Designing a minibinder against an AcrR family DNA-binding transcriptional regulator

Target sequence: MTRRTVSSRIGGRLPGVSHPRRPDPARRSERSRRAVLAAARELVTELGYAKVSIEAIAARAGVGKQTIYRWWPSKGAVIFDSFLELSEGGDGVRLPDTGDLEADLKTVMRATVAEFADPAFEAPIRALNLEIVGDPALAALYREKLAAPVDEAKKERLRSAQRAGQLAADADLDLVLEVLYAPLHQRWLHRAGPLTPEYADALVEAALRAFAP

Starting binder: DLILTFEFIEEGGKITVNISAPESPGARSSRFRELLRSFARDFQKFADEFYAEHREEEWSQELAEELVREGAEAFSEELRLLALIYRAFNAQ

Here is the predicted structure of the unmutated complex.
Amino acid sequence: MTRRTVSSRIGGRLPGVSHPRRPDPARRSERSRRAVLAAARELVTELGYAKVSIEAIAARAGVGKQTIYRWWPSKGAVIFDSFLELSEGGDGVRLPDTGDLEADLKTVMRATVAEFADPAFEAPIRALNLEIVGDPALAALYREKLAAPVDEAKKERLRSAQRAGQLAADADLDLVLEVLYAPLHQRWLHRAGPLTPEYADALVEAALRAFAP
Amino acid sequence: DLILTFEFIEEGGKITVNISAPESPGARSSRFRELLRSFARDFQKFADEFYAEHREEEWSQELAEELVREGAEAFSEELRLLALIYRAFNAQ
Repeated sequence: MTRRTVSSRIGGRLPGVSHPRRPDPARRSERSRRAVLAAARELVTELGYAKVSIEAIAARAGVGKQTIYRWWPSKGAVIFDSFLELSEGGDGVRLPDTGDLEADLKTVMRATVAEFADPAFEAPIRALNLEIVGDPALAALYREKLAAPVDEAKKERLRSAQRAGQLAADADLDLVLEVLYAPLHQRWLHRAGPLTPEYADALVEAALRAFAP
Repeated sequence: DLILTFEFIEEGGKITVNISAPESPGARSSRFRELLRSFARDFQKFADEFYAEHREEEWSQELAEELVREGAEAFSEELRLLALIYRAFNAQ
């Protein structure tokens, strides 16, 4: 067994020739992060978005609040990431499936508007969009590697709803997602109005009326 | 600047690559973590092919550095996206 280490600076420079020390605590930090995300998903499913607090998440996860704030600036960010957890146990991205499509979509959409309403969280996303918009290759890569897996998870939740008779069996699932998210994206992008839980709920209600079984 | 650390473990005629970034808000972001995992999977396949092509040579630090250099070119767009995400979430 032979171990070799290479450090590389990313951003158009050649790889560095160095022997950096391995980070040792990553495994414990990762367990804490996963515990927090699992707790957030459980509590949101049990109580609904509005009734979940950072304190409750910390208690359920067995960590202090400072541990949560090290990873996430807000409740919205924790809850948002709890639904975007990809492939970390082989299960992939999972949306809540309580058997009630309207409640499940409202949970996700409320977390989404809360994230985009928070300047500390939406500012990086806006900056990233500015870089990607002018670069078709980066846009395609972002769509393939980051957006597409999340969209598939959303569609799988919608297929589950179709099988349960909660969404029209012939609904065009891409169109359902567009109806849910395009108005939010437009409002956020153009700063065209407030991003509130009431707005999130209204989007879900409108989409479900349009695609009722 | 984003600095990635590539750890190569050679054992039993195979090579395993572990890729990590320094702790930071950017590195902790879910978008960065997911893209890094995707890159690591793709880079592992690239490393397997490189290792097989060089099976007649002794595995060395020089070969490891060459592999990283070739990989940085082959995956330049993924690495650019990683760096953009890293920077965006570190700027908050």

All structures and binding outcomes described here are computed predictions, not measurements.

What happens when E78A and A83F are made together in the starting binder, our first reference? Predicted binding hardly changes, so the reference stays. Ala78 nearly loses the contact that Glu78 had with target Leu141, while Phe83 reaches target Ile10 and Gly11. Binder Arg80 loses its salt bridge to target Asp135, and binder Arg87 forms one with target Glu131. These changes may simply cancel.

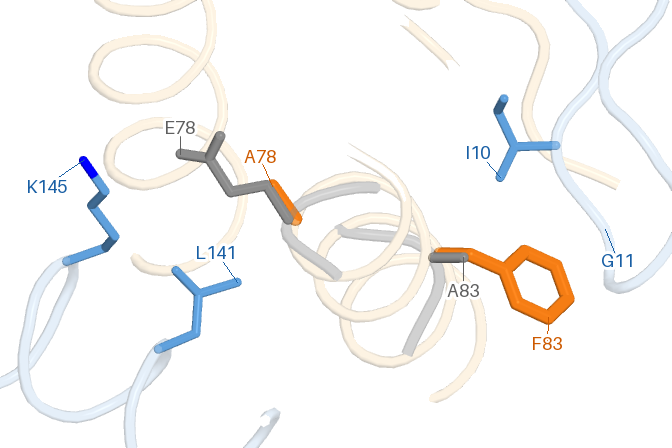
A83F and E78A near target Ile10, Gly11, Leu141 and Lys145, with old side chains in gray, new ones in orange and target residues in blue. These views use one predicted model apiece and draw its polar contacts as dashes; the text goes by what most predictions agree on, which may be fewer bonds.

Does E65A, in the binder's second helix, make a difference? It is expected neither to help nor to hurt, and is set aside. Glu65 rests against target Val6, whereas alanine makes no lasting contact, which suggests that this packing contributes little.

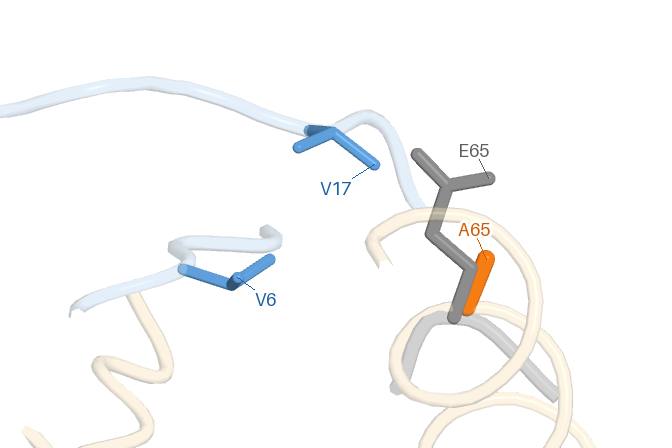
E65A with target Val6 and Val17.

How does the binder take two arginines in that helix, E78R and A88R? The pair is predicted to destabilize the complex severely and is dropped. In the reference, Glu78 lies against target Leu141 and Ala88 against target Pro124. The variant cannot be placed reliably, so its contacts are unknown. Long, charged side chains may suit these nonpolar spots poorly, but neither edit can be singled out.

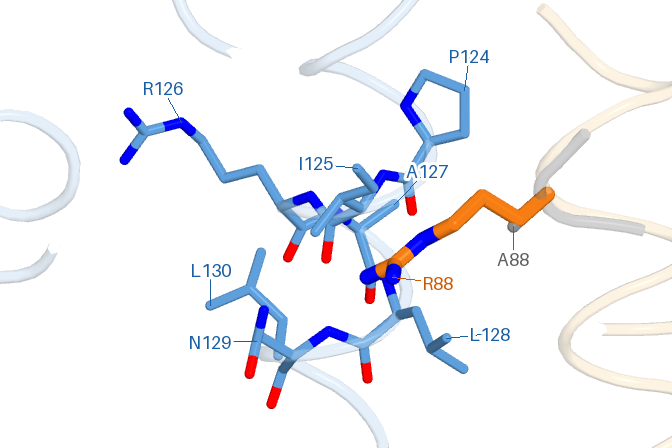
A88R, with the variant laid onto the earlier design's pose, beside target residues Pro124 through Leu130.

What about E10R, R28Q and D42N? Together they give a predicted loss, and the reference stands. On the binder's strand, Arg10 keeps the backbone hydrogen bond to target Thr2. In the loop, Gln28 still touches target Trp71 but trades a hydrogen bond with target Arg70 for one with target Arg33. In the first helix, Asn42 lacks the charge that let Asp42 pair with target Lys145. That missing salt bridge is a plausible cause, though it is not tested alone.

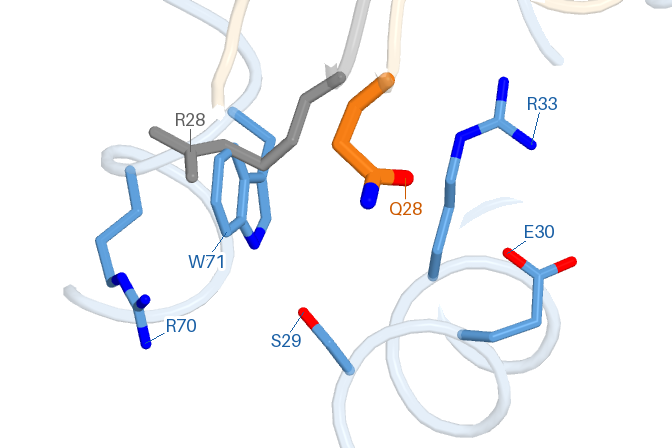
R28Q among target Ser29, Glu30, Arg33, Arg70 and Trp71.

What does L2K do, near the binder's N-terminus? The predicted effect is neutral, and the edit is not kept. Lys2 touches target Arg9, Ile10 and Gly11 but loses the backbone bond that Leu2 made to Ile10. The binder shifts, so that its Leu4 now pairs with target Ile10 and its Phe6 with target Ser8. One strand alignment apparently substitutes for another.

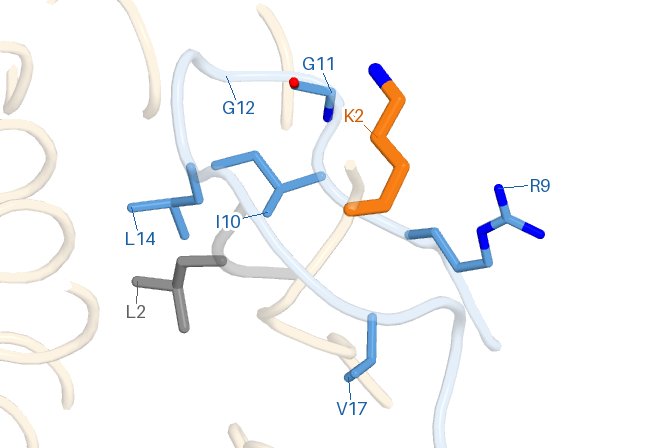
L2K, with the old binder laid onto the new pose, near target Arg9, Ile10, Gly11, Gly12, Leu14 and Val17.

And if the edit is E78Y? This is predicted to stabilize the complex, and the variant becomes the reference. Glu78 packed only against target Leu141. Tyr78 covers both Leu141 and target Lys145 and hydrogen bonds to the lysine, while binder Ser38 gives up its own bond there. Tyrosine probably fits because its ring can lie on nonpolar carbon atoms while its hydroxyl meets a polar partner.

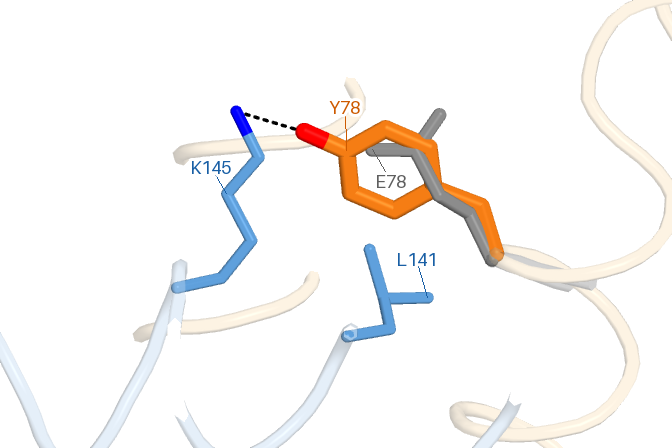
E78Y beside target Leu141 and Lys145.

Where do F8I and S30R take this reference? They bring a predicted gain, and both are carried forward. Phe8 paired with target Arg4 and packed against Arg4 and Val6; Ile8 instead makes backbone bonds to target Ser7 and Arg9, so the strands are realigned. In the first helix, Ser30 hydrogen bonded to target Asp81. Arg30 makes a salt bridge there and lays its long chain against target Phe80 and Leu84. Either edit, or both, could be responsible.

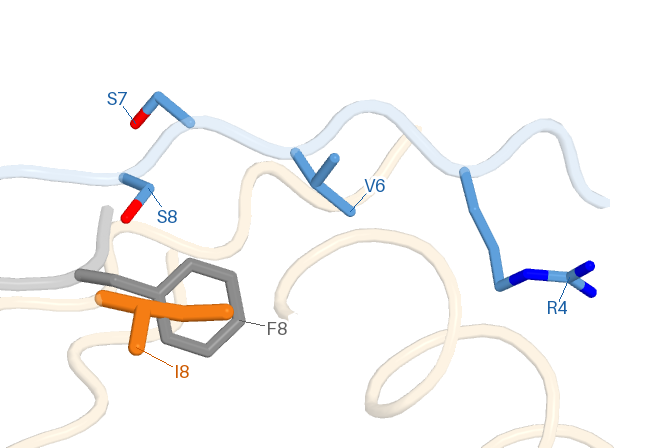
F8I with target Arg4, Val6, Ser7 and Ser8.

What follows from combining I9V, R30A and A88L? Predicted stability stays about level, so the reference is unchanged. Ala30 loses the salt bridge and only grazes target Asp81 and Leu84. Val9 touches target Met1 and Arg3 where Ile9 touched Arg9, and Leu88 reaches target Ala127 and Leu128 where Ala88 met Pro124. The new packing, along with a salt bridge from binder Arg87 to target Glu131, may offset what position 30 gives up.

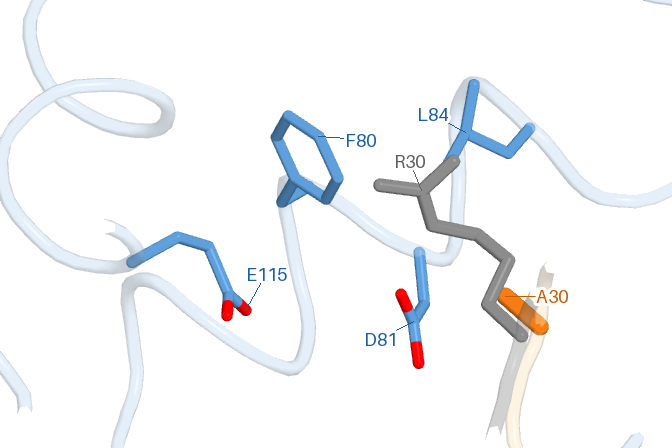
R30A near target Phe80, Asp81, Leu84 and Glu115.

Does R28N matter on its own? No real change is predicted, and the reference keeps its arginine. Both Arg28 and Asn28 rest against target Trp71, so this loop contact seems to need neither length nor charge.

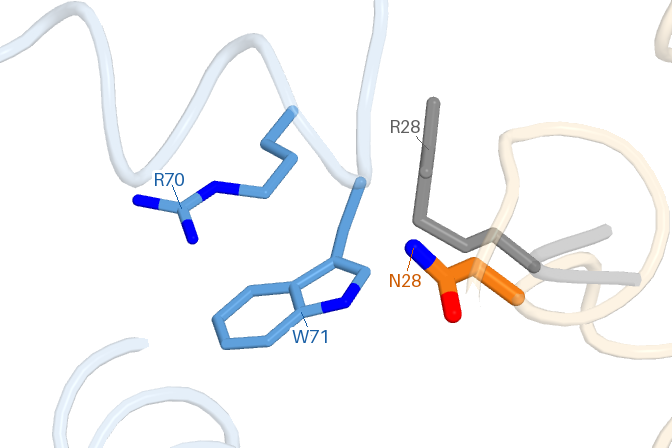
R28N beside target Arg70 and Trp71.

How do L2N and R30Y fare? They are expected to hurt badly, and are discarded. The binder shifts, and Asn2 touches target Gly11 instead of making Leu2's backbone bond to target Arg3. Tyr30 packs against target Phe80, Leu84 and Val93 but cannot form a salt bridge with Asp81. Since the alanine variant also lacked that bridge without a predicted penalty, ring bulk or the disturbed strand may be involved.

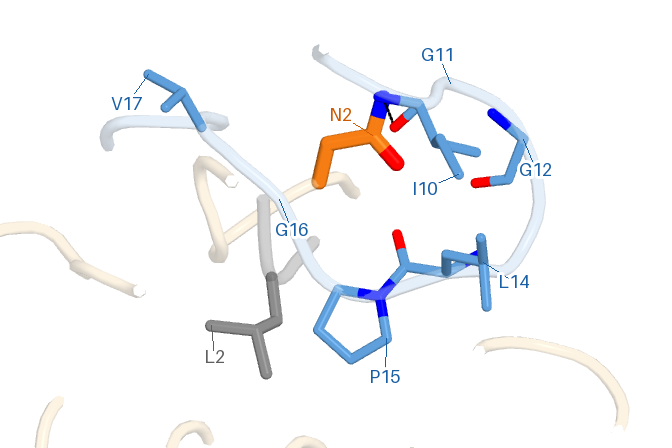
L2N, with the old binder laid onto the new pose, near target Ile10, Gly11, Gly12, Leu14, Pro15, Gly16 and Val17.

What comes of E23W with R30H? The result is a predicted loss, and neither is kept. In the loop, Glu23 had no stable partner, while Trp23 reaches target Ala26, Ser29 and Trp71. His30 retains only target Leu84, losing Phe80 and Asp81. The added tryptophan surface may fail to repay that loss, although the edits are not separated.

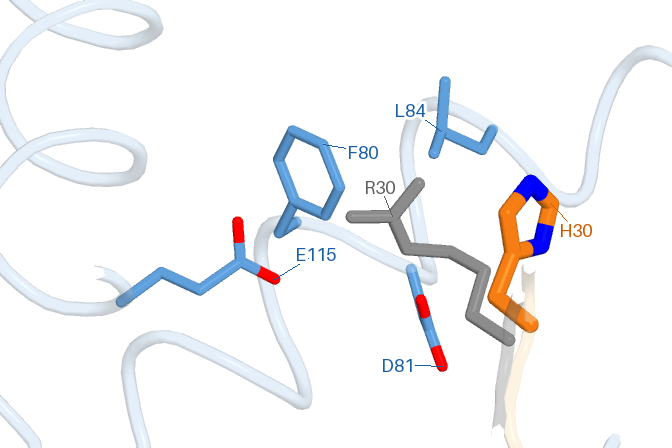
R30H with target Phe80, Asp81, Leu84 and Glu115.

Now take L4F, A64G and L81N: what would you expect? A large loss is predicted, and the reference holds. No dependable placement emerges, leaving only the old contacts to reason from. Leu4 makes backbone bonds to target Arg3 and Thr5, Ala64 just brushes target Val6 and Ser8, and Leu81 sits against target Ile132, Leu141 and Tyr142. A polar asparagine on that hydrophobic patch is a likely problem, but glycine could also loosen the helix, and phenylalanine could crowd the strand.

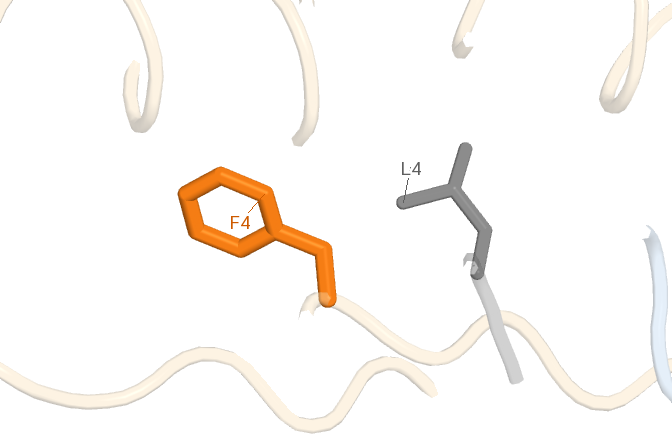
L4F, with the variant laid onto the earlier design's pose and no target residue close enough to be drawn.

What if R28N returns alongside R31F and E77L? This combination is expected to help, and it becomes the reference. Asn28 again keeps the contact with target Trp71. Phe31 gives up Arg31's hydrogen bond to target Tyr142 but packs against target Phe121 as well as Ile125. Leu77, in the second helix, extends Glu77's contact with target Ala137 to Leu138. Because R28N alone was neutral, the gain probably comes from replacing charged side chains with hydrophobic ones on nonpolar surface, though the shares of those two edits are unknown.

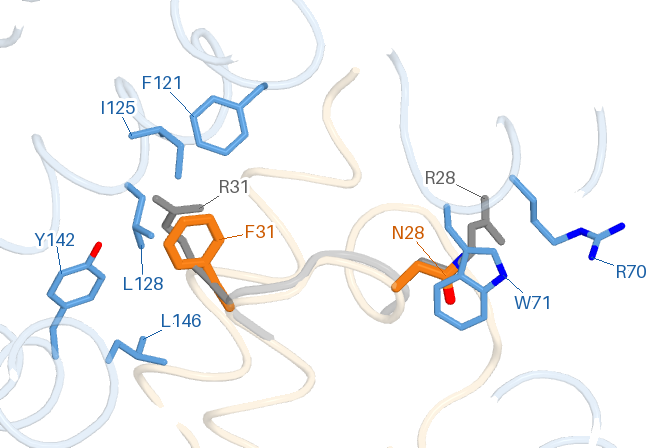
R31F and R28N among target Arg70, Trp71, Phe121, Ile125, Leu128, Tyr142 and Leu146.

What is the effect of R30P? It is predicted to destabilize the complex and is not adopted. In this reference, Arg30 forms salt bridges with target Asp81 and Glu115 and packs against Phe80 and Phe121. Pro30 only skims target Asp81 and Leu84. The lost contacts may explain this, but proline also constrains the backbone and lacks an amide hydrogen, which could distinguish it from the tolerated alanine variant.

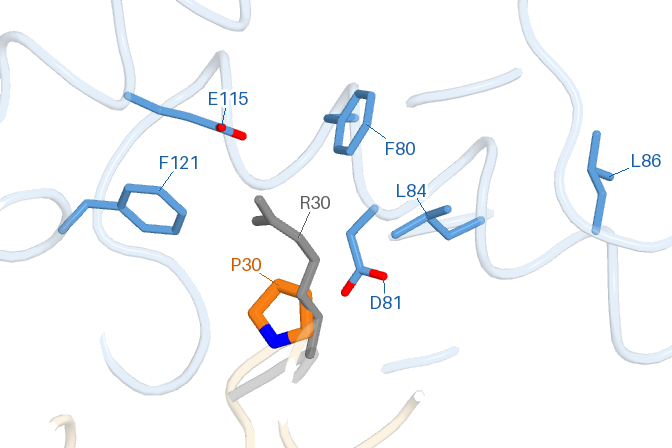
R30P near target Phe80, Asp81, Leu84, Leu86, Glu115 and Phe121.

How about I8Q with A64V? The prediction is essentially unchanged, and so is the reference. Gln8 makes a backbone bond to target Val6, replacing those of Ile8 to Ser7 and Arg9, and Val64 packs against the Val6 that Ala64 hardly reached. The binder shifts, with its Leu4 pairing with target Ile10 and its Phe6 with target Ser8. Again, a different strand arrangement appears to serve about equally well.

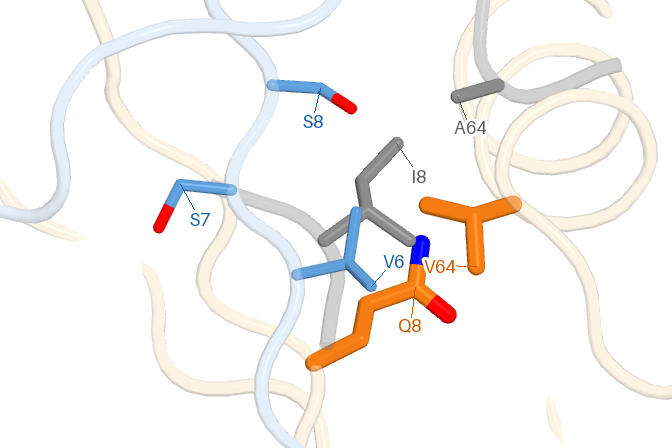
I8Q and A64V with target Val6, Ser7 and Ser8.

The best design overall therefore carries F8I, R28N, S30R, R31F, E77L and E78Y. Its interface is modelled with confidence, and it is predicted to form a much more stable complex than the starting binder.

Final binder: DLILTFEIIEEGGKITVNISAPESPGANSRFFRELLRSFARDFQKFADEFYAEHREEEWSQELAEELVREGAEAFSLYLRLLALIYRAFNAQ

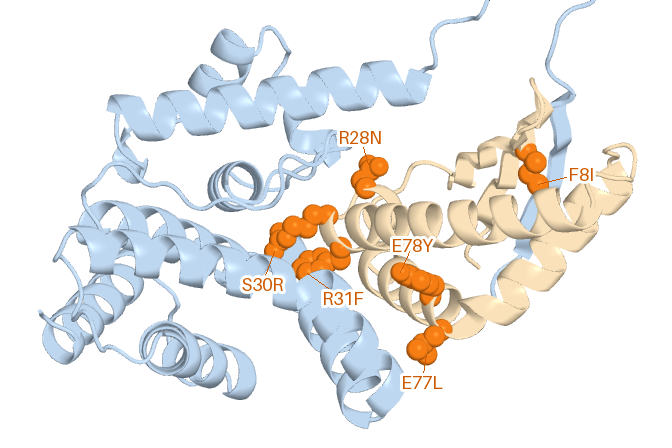
The whole final complex, with the target in pale blue, the binder in pale orange and side chains that differ from the start as orange spheres.

So what does this target want from a binder? The predictions favor hydrophobic cover for its helices: binder Phe31 against target Phe121 and Ile125, binder Leu77 against target Ala137 and Leu138, and binder Leu81 against target Ile132, Leu141 and Tyr142. Binder Ile85, Ala88 and Phe89 extend that surface over target Leu128, Pro124 and Ile125. At binder position 78, the clearest single-edit gain, they favor tyrosine, which can both pack and hydrogen bond at target Leu141 and Lys145. At binder position 30 they lean toward arginine, whose chain packs on aromatic rings while its charge reaches target Asp81 and Glu115.

The binder's strand pairs with the target's N-terminal segment largely through backbone bonds, and more than one alignment is tolerated, as are changes at binder positions 28 and 65. The predictions argue against proline at position 30. Less firmly, because these edits came with others, they also discourage tyrosine or histidine there, arginines at 78 and 88, a polar residue at 81, and removing the negative charge at 42.